Designing a minibinder against a Planctomycetota globin domain

The target was a globin domain-containing protein from Planctomycetota.

Target sequence: MDINESVEAILSDKQVMCELFFRRFLEKHPEARQYFADADMTKQANFLTIALAIIEDHYEHEYRTTEHYLKVLGTRHRKWGIPVELYAPFRDCLLETMAEFHGDDWTEELAGQWRKAIDKATETMLEGYDHTYIY

Starting binder: HKEIVLMFKKAYKEAAKKSGDPLKALYEAFKMVAEELEKNGYSEEDIKIFVYILYKILDQMGDKPIDDVLDLFDEKL

All structures and changes in binding described here were computed, and none was measured at the bench.

1. The first mutant carried A34→M, and its predicted binding was on par with that of the reference, meaning the best design so far, here the starting binder. In the binder's second helix, A34 had rested against target T65, and methionine reached further, to D57, Y63 and T66 as well. However, binder E38 lost its salt bridge to target R64, which may have offset the extra packing. Alanine stayed.

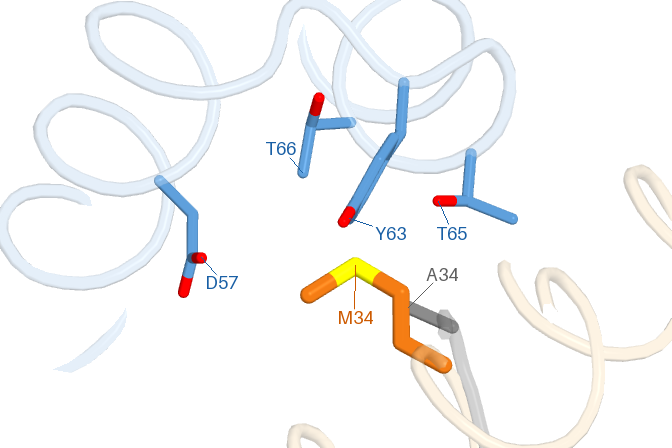
A34→M beside target D57, Y63, T65 and T66, with the old side chain in gray, the new one in orange and target residues in blue. Dashes in these pictures mark polar contacts in a single prediction; a bond that most other predictions lack is treated as absent in the text.

2. D59→E yielded a tighter binder in the prediction. At the end of the binder's third helix, aspartate had formed a salt bridge with target R76 and used its backbone to hydrogen-bond to K43. Glutamate kept both and also packed against target F47. Its extra methylene probably let it cover some of the aromatic ring while still delivering its charge to the arginine. This mutant became the reference.

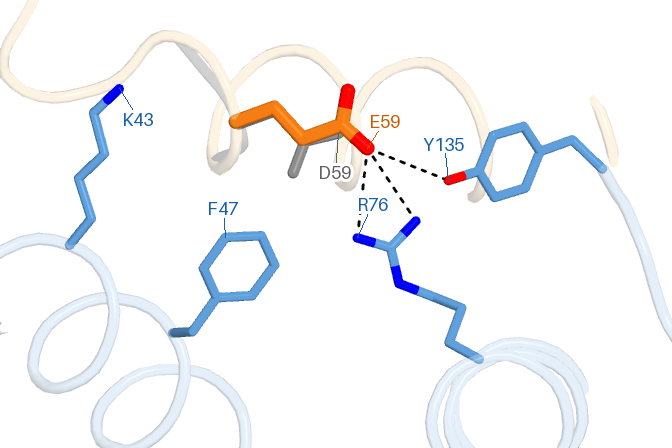
D59→E with target K43, F47, R76 and Y135.

3. Incorporating K48→Q was predicted to leave affinity about where it was. This third-helix lysine lay against target H68 and Y135, and so did glutamine. The contact seemed to depend on the side chain's stem more than on its positive charge. The change was not kept.

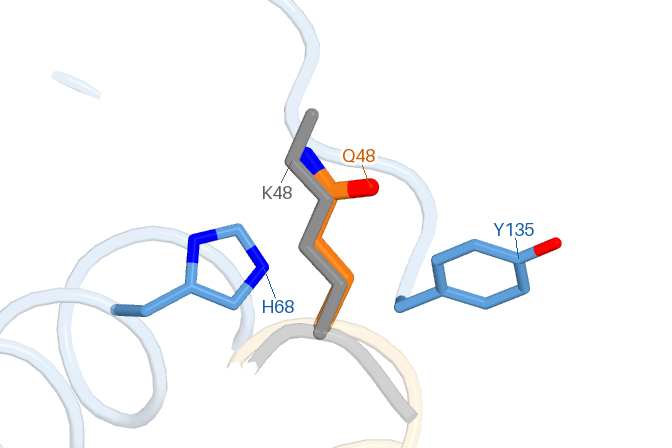
K48→Q with target H68 and Y135.

4. The computed verdict on K24→N together with D63→Y was greatly reduced binding. In the reference, K24 in the binder's second helix paired with target E8, and D63, in the loop after the third helix, paired with target K43. Both replacements removed a charge, so the loss of these salt bridges was a plausible cause. The mutant could not be placed reliably on the target, though, and neither change could be blamed individually. Both were dropped.

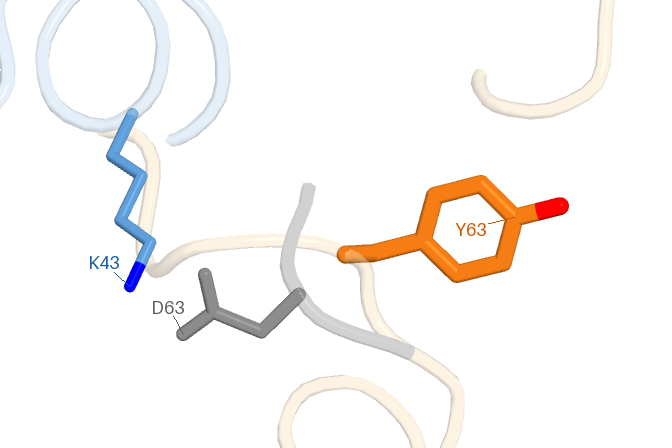
D63→Y near target K43, with the mutant superimposed on the earlier design's pose.

5. For the K39→V mutant, modelled binding was comparable to that of the reference. This second-helix lysine only grazed target Y63, and valine made no consistent contact with the target. There was apparently little to lose at the rim of the interface, and the reference stood.

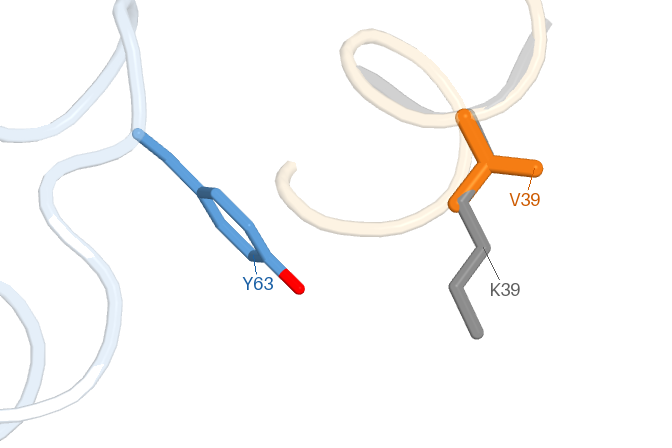
K39→V near target Y63.

6. L58→V and E59→M, applied together, gave a far looser binder in the calculation. Binder L58 had nestled against target F47, I50 and Y69, while its neighbor E59 held target R76. Valine is shorter and less comfortable in a helix, and methionine cannot form a salt bridge, so either might have undermined this end of the third helix. No trustworthy pose emerged to distinguish these possibilities, and the pair was discarded.

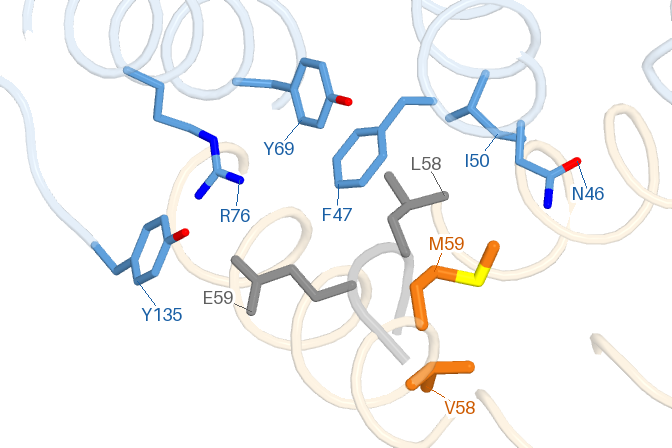
L58→V and E59→M near target F47, I50, Y69 and R76, with the mutant overlaid on the earlier design's pose.

7. Introducing V51→F was expected to reduce affinity sharply. In the middle of the binder's third helix, valine sat against target H68 and Y69, and phenylalanine touched both plus Y135. But binder Y55 lost its hydrogen bond to the backbone of target Y69, and the salt bridge from binder E38 to target R64 disappeared. The ring was probably too bulky for this spot and disturbed the seating of the helices. Valine was retained.

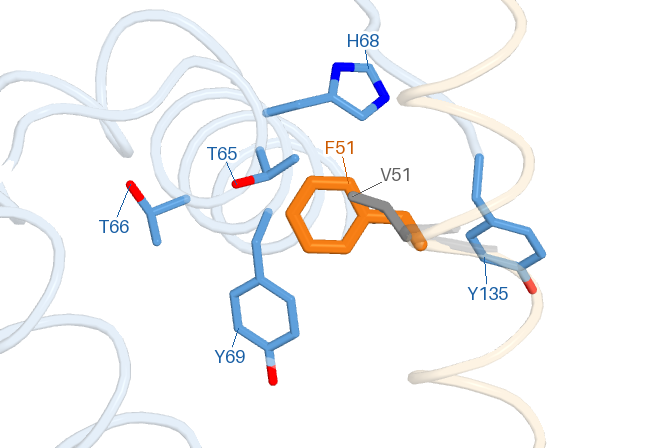
V51→F with target T65, T66, H68, Y69 and Y135.

8. The predicted verdict on Y27→V with L58→M was essentially unchanged binding. In the binder's second helix, valine preserved the tyrosine's packing on target L11 and A53 but gave up its hydrogen bond to the A53 backbone. Methionine met the same target residues as leucine: F47, I50 and Y69. Nearby, binder K31 picked up a salt bridge to target E56. Both positions appeared to accept another hydrophobic residue, although opposing effects could have cancelled. Neither change was carried forward.

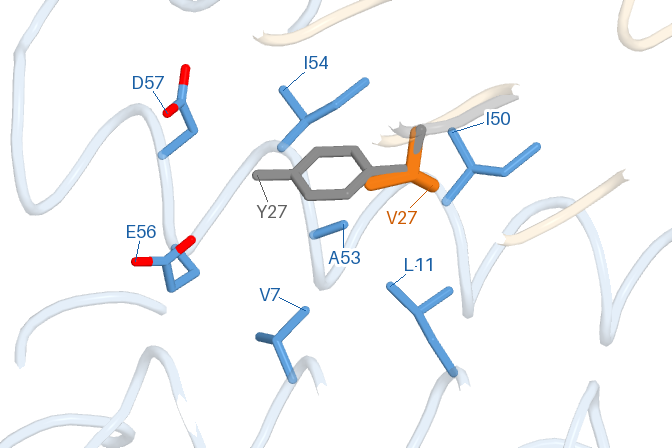
Y27→V among target V7, L11, I50, A53, I54, E56 and D57.

9. With K31→Q, the binder was computed to hold the target about as well as the reference did. Lysine, in the second helix, had only brushed target E8 and D57, and glutamine remained in marginal contact with D57. Despite the acidic surroundings, the positive charge seemed to contribute little in this design. Lysine remained.

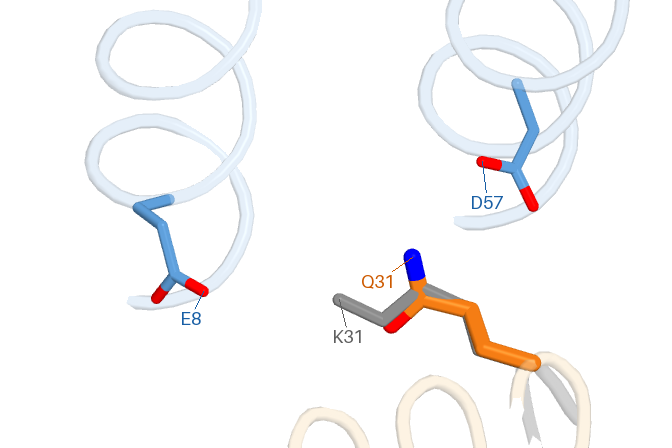
K31→Q near target E8 and D57.

10. Y27→W produced a binder predicted to be equivalent to the reference. Tryptophan kept the contacts with target L11 and A53 and spread onto I50, I54 and D57, but lost the hydrogen bond to the A53 backbone. Taken with the valine mutant, this suggested a forgiving site that had room for a large ring without rewarding it. Tyrosine was kept.

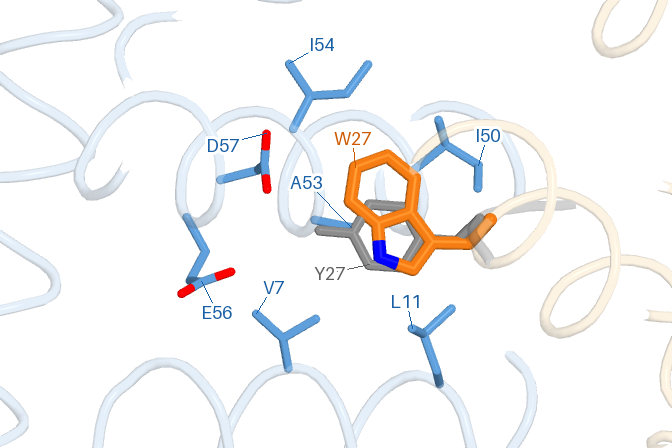
Y27→W among target V7, L11, I50, A53, I54, E56 and D57.

11. Combining K24→L with L58→F was predicted to lower affinity. Binder position 24 traded its salt bridge with target E8 for hydrophobic contact with L11, while phenylalanine at 58 met target F47, I50 and Y69, as leucine had. Binder Y27 found new hydrogen bonds to target N4 and E56, but binder L23 came away from target Q15, N46 and T49, suggesting that the second helix had shifted. This mutant alone could not separate the two changes, and it was set aside.

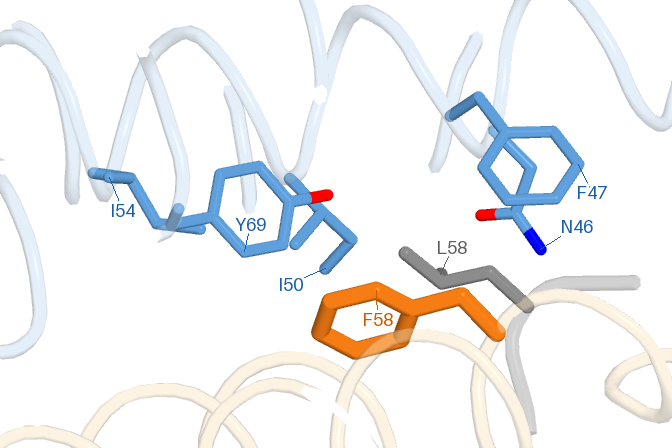
L58→F in the double mutant, with target N46, F47, I50, I54 and Y69.

12. For L58→F alone, the computed verdict was reduced binding. The ring again contacted target F47, I50 and Y69, while binder L23 lost touch with target Q15 and T49. Phenylalanine was therefore enough to cause a loss without K24→L. Since methionine had been tolerated, albeit alongside another change, the likely difficulty was fitting a broad, rigid ring where an aliphatic chain had settled. Leucine stayed.

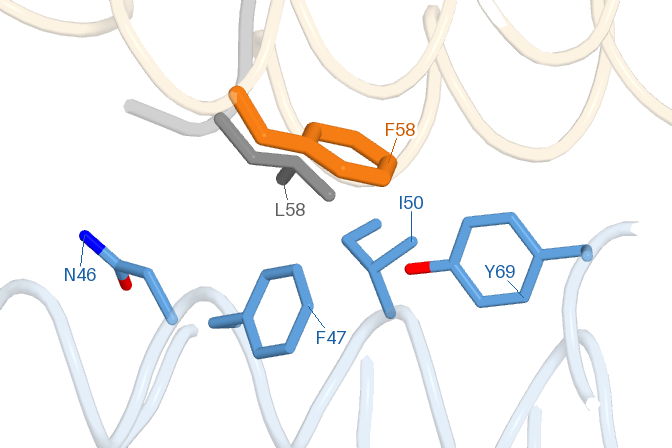
L58→F with target N46, F47, I50 and Y69.

13. The mutant carrying A34→S and L37→I had stronger predicted binding than the reference. Both positions lie in the binder's second helix, facing the target's Y63–T65 stretch. Serine kept alanine's contact with target T65, added a hydrogen bond to it and reached Y63. Leucine had scarcely met target R64 and T65, whereas isoleucine packed on T65 and hydrogen-bonded through its backbone to R64. A closer, more polar fit probably suited this part of the target better than methionine's bulk at 34 had, but the credit belonged to the pair. Both changes entered the new reference.

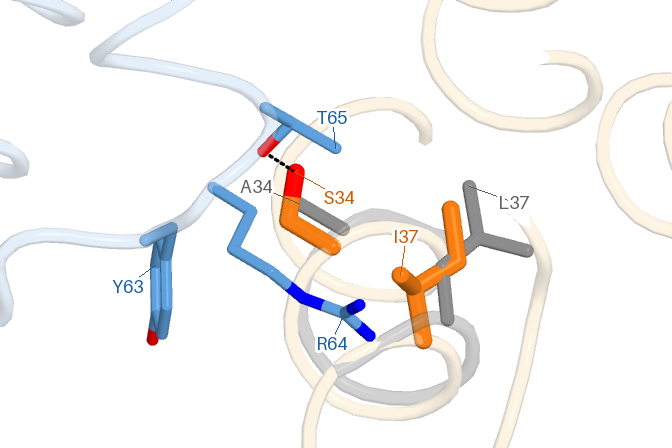
A34→S and L37→I with target Y63, R64 and T65.

14. I47→V yielded a modelled binder much like the reference in strength. Near the start of the third helix, isoleucine had lain against target R64, T65 and H68. Valine, one carbon smaller, held the first two and let go of H68, a contact that was apparently dispensable. Isoleucine was retained.

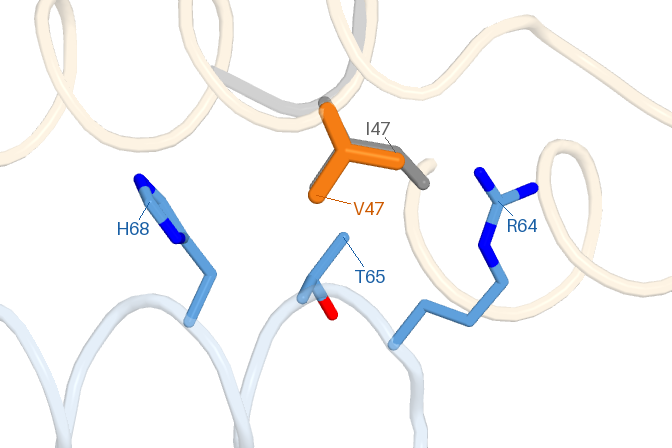
I47→V with target R64, T65 and H68.

15. Incorporating K48→Q, now alongside S34 and I37, was not expected to alter affinity appreciably. Glutamine again took over lysine's packing against target H68 and Y135. The salt bridges from binder K24 to target E8 and from binder K31 to target D57 dropped out, while binder L23 and K24 gained contact with target L11, with no evident net effect. The reference was unchanged.

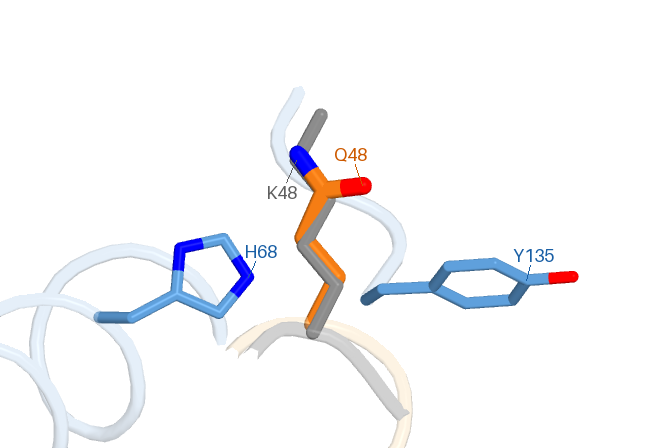
K48→Q in the binder carrying S34 and I37, with target H68 and Y135.

16. The predicted verdict on F50→I was binding similar to that of the reference. This third-helix phenylalanine had packed on target T65, which isoleucine only skimmed, and binder Y42 lost its backbone hydrogen bond to target R64. Binder Y27 gained packing on target I50 and D57, which may have compensated, though the contacts did not settle the matter. The change was not adopted.

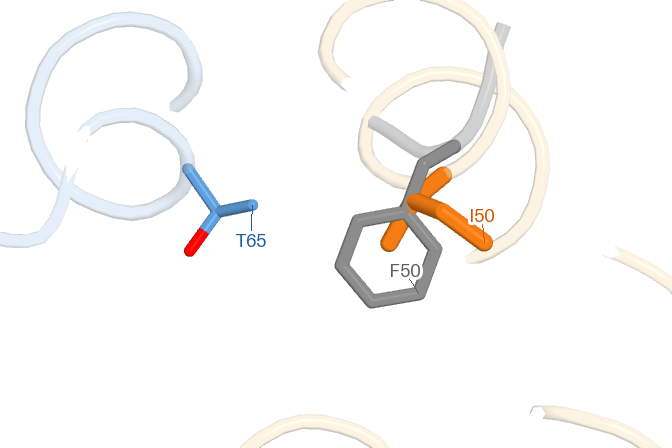
F50→I near target T65.

The best design overall was mutant 13, which differed from the start by A34→S, L37→I and D59→E. It had a confidently modelled interface and was predicted to bind far better than the starting binder.

Final binder: HKEIVLMFKKAYKEAAKKSGDPLKALYEAFKMVSEEIEKNGYSEEDIKIFVYILYKILEQMGDKPIDDVLDLFDEKL

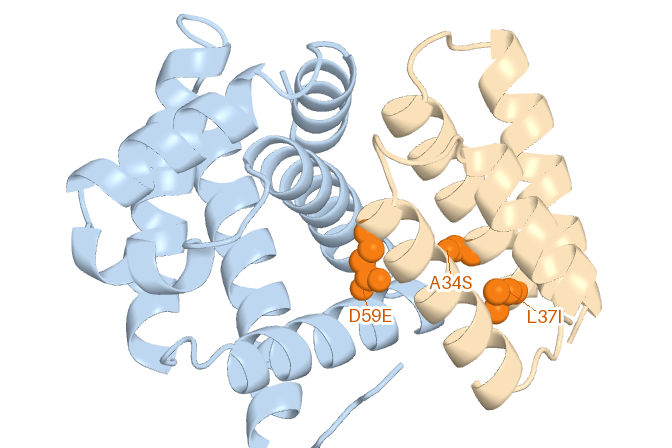
The whole final complex, with the target in pale blue, the binder in pale orange and the side chains that differ from the start as orange spheres.

Against this target, the predictions favored a third helix with closely fitted hydrophobic side chains: a small valine at binder position 51 against target H68 and Y69, and an aliphatic residue such as leucine at 58 against target F47 and I50. Between them, binder Y55 packed on target F47, Y69, V72 and R76 and hydrogen-bonded to the target backbone, although it was never varied. At 59, glutamate was preferred to aspartate, probably because it engaged both target R76 and F47.

On the second helix, the predictions favored a small hydroxyl side chain at 34 together with isoleucine at 37, facing target Y63, R64 and T65, with binder E38 pairing with R64. Binder L23 and Y27 supplied packing around target I50, L11 and A53, and position 27 accepted hydrophobic residues of quite different sizes. The changes tried at 31, 39, 47, 48 and 50 made little predicted difference.

The changes to avoid, by these predictions, were phenylalanine at 58 and especially at 51, where touching more of the target came with much weaker computed binding. The charges at binder positions 24, 59 and 63, opposite target E8, R76 and K43, also seemed worth preserving, though each was removed only in company with another change.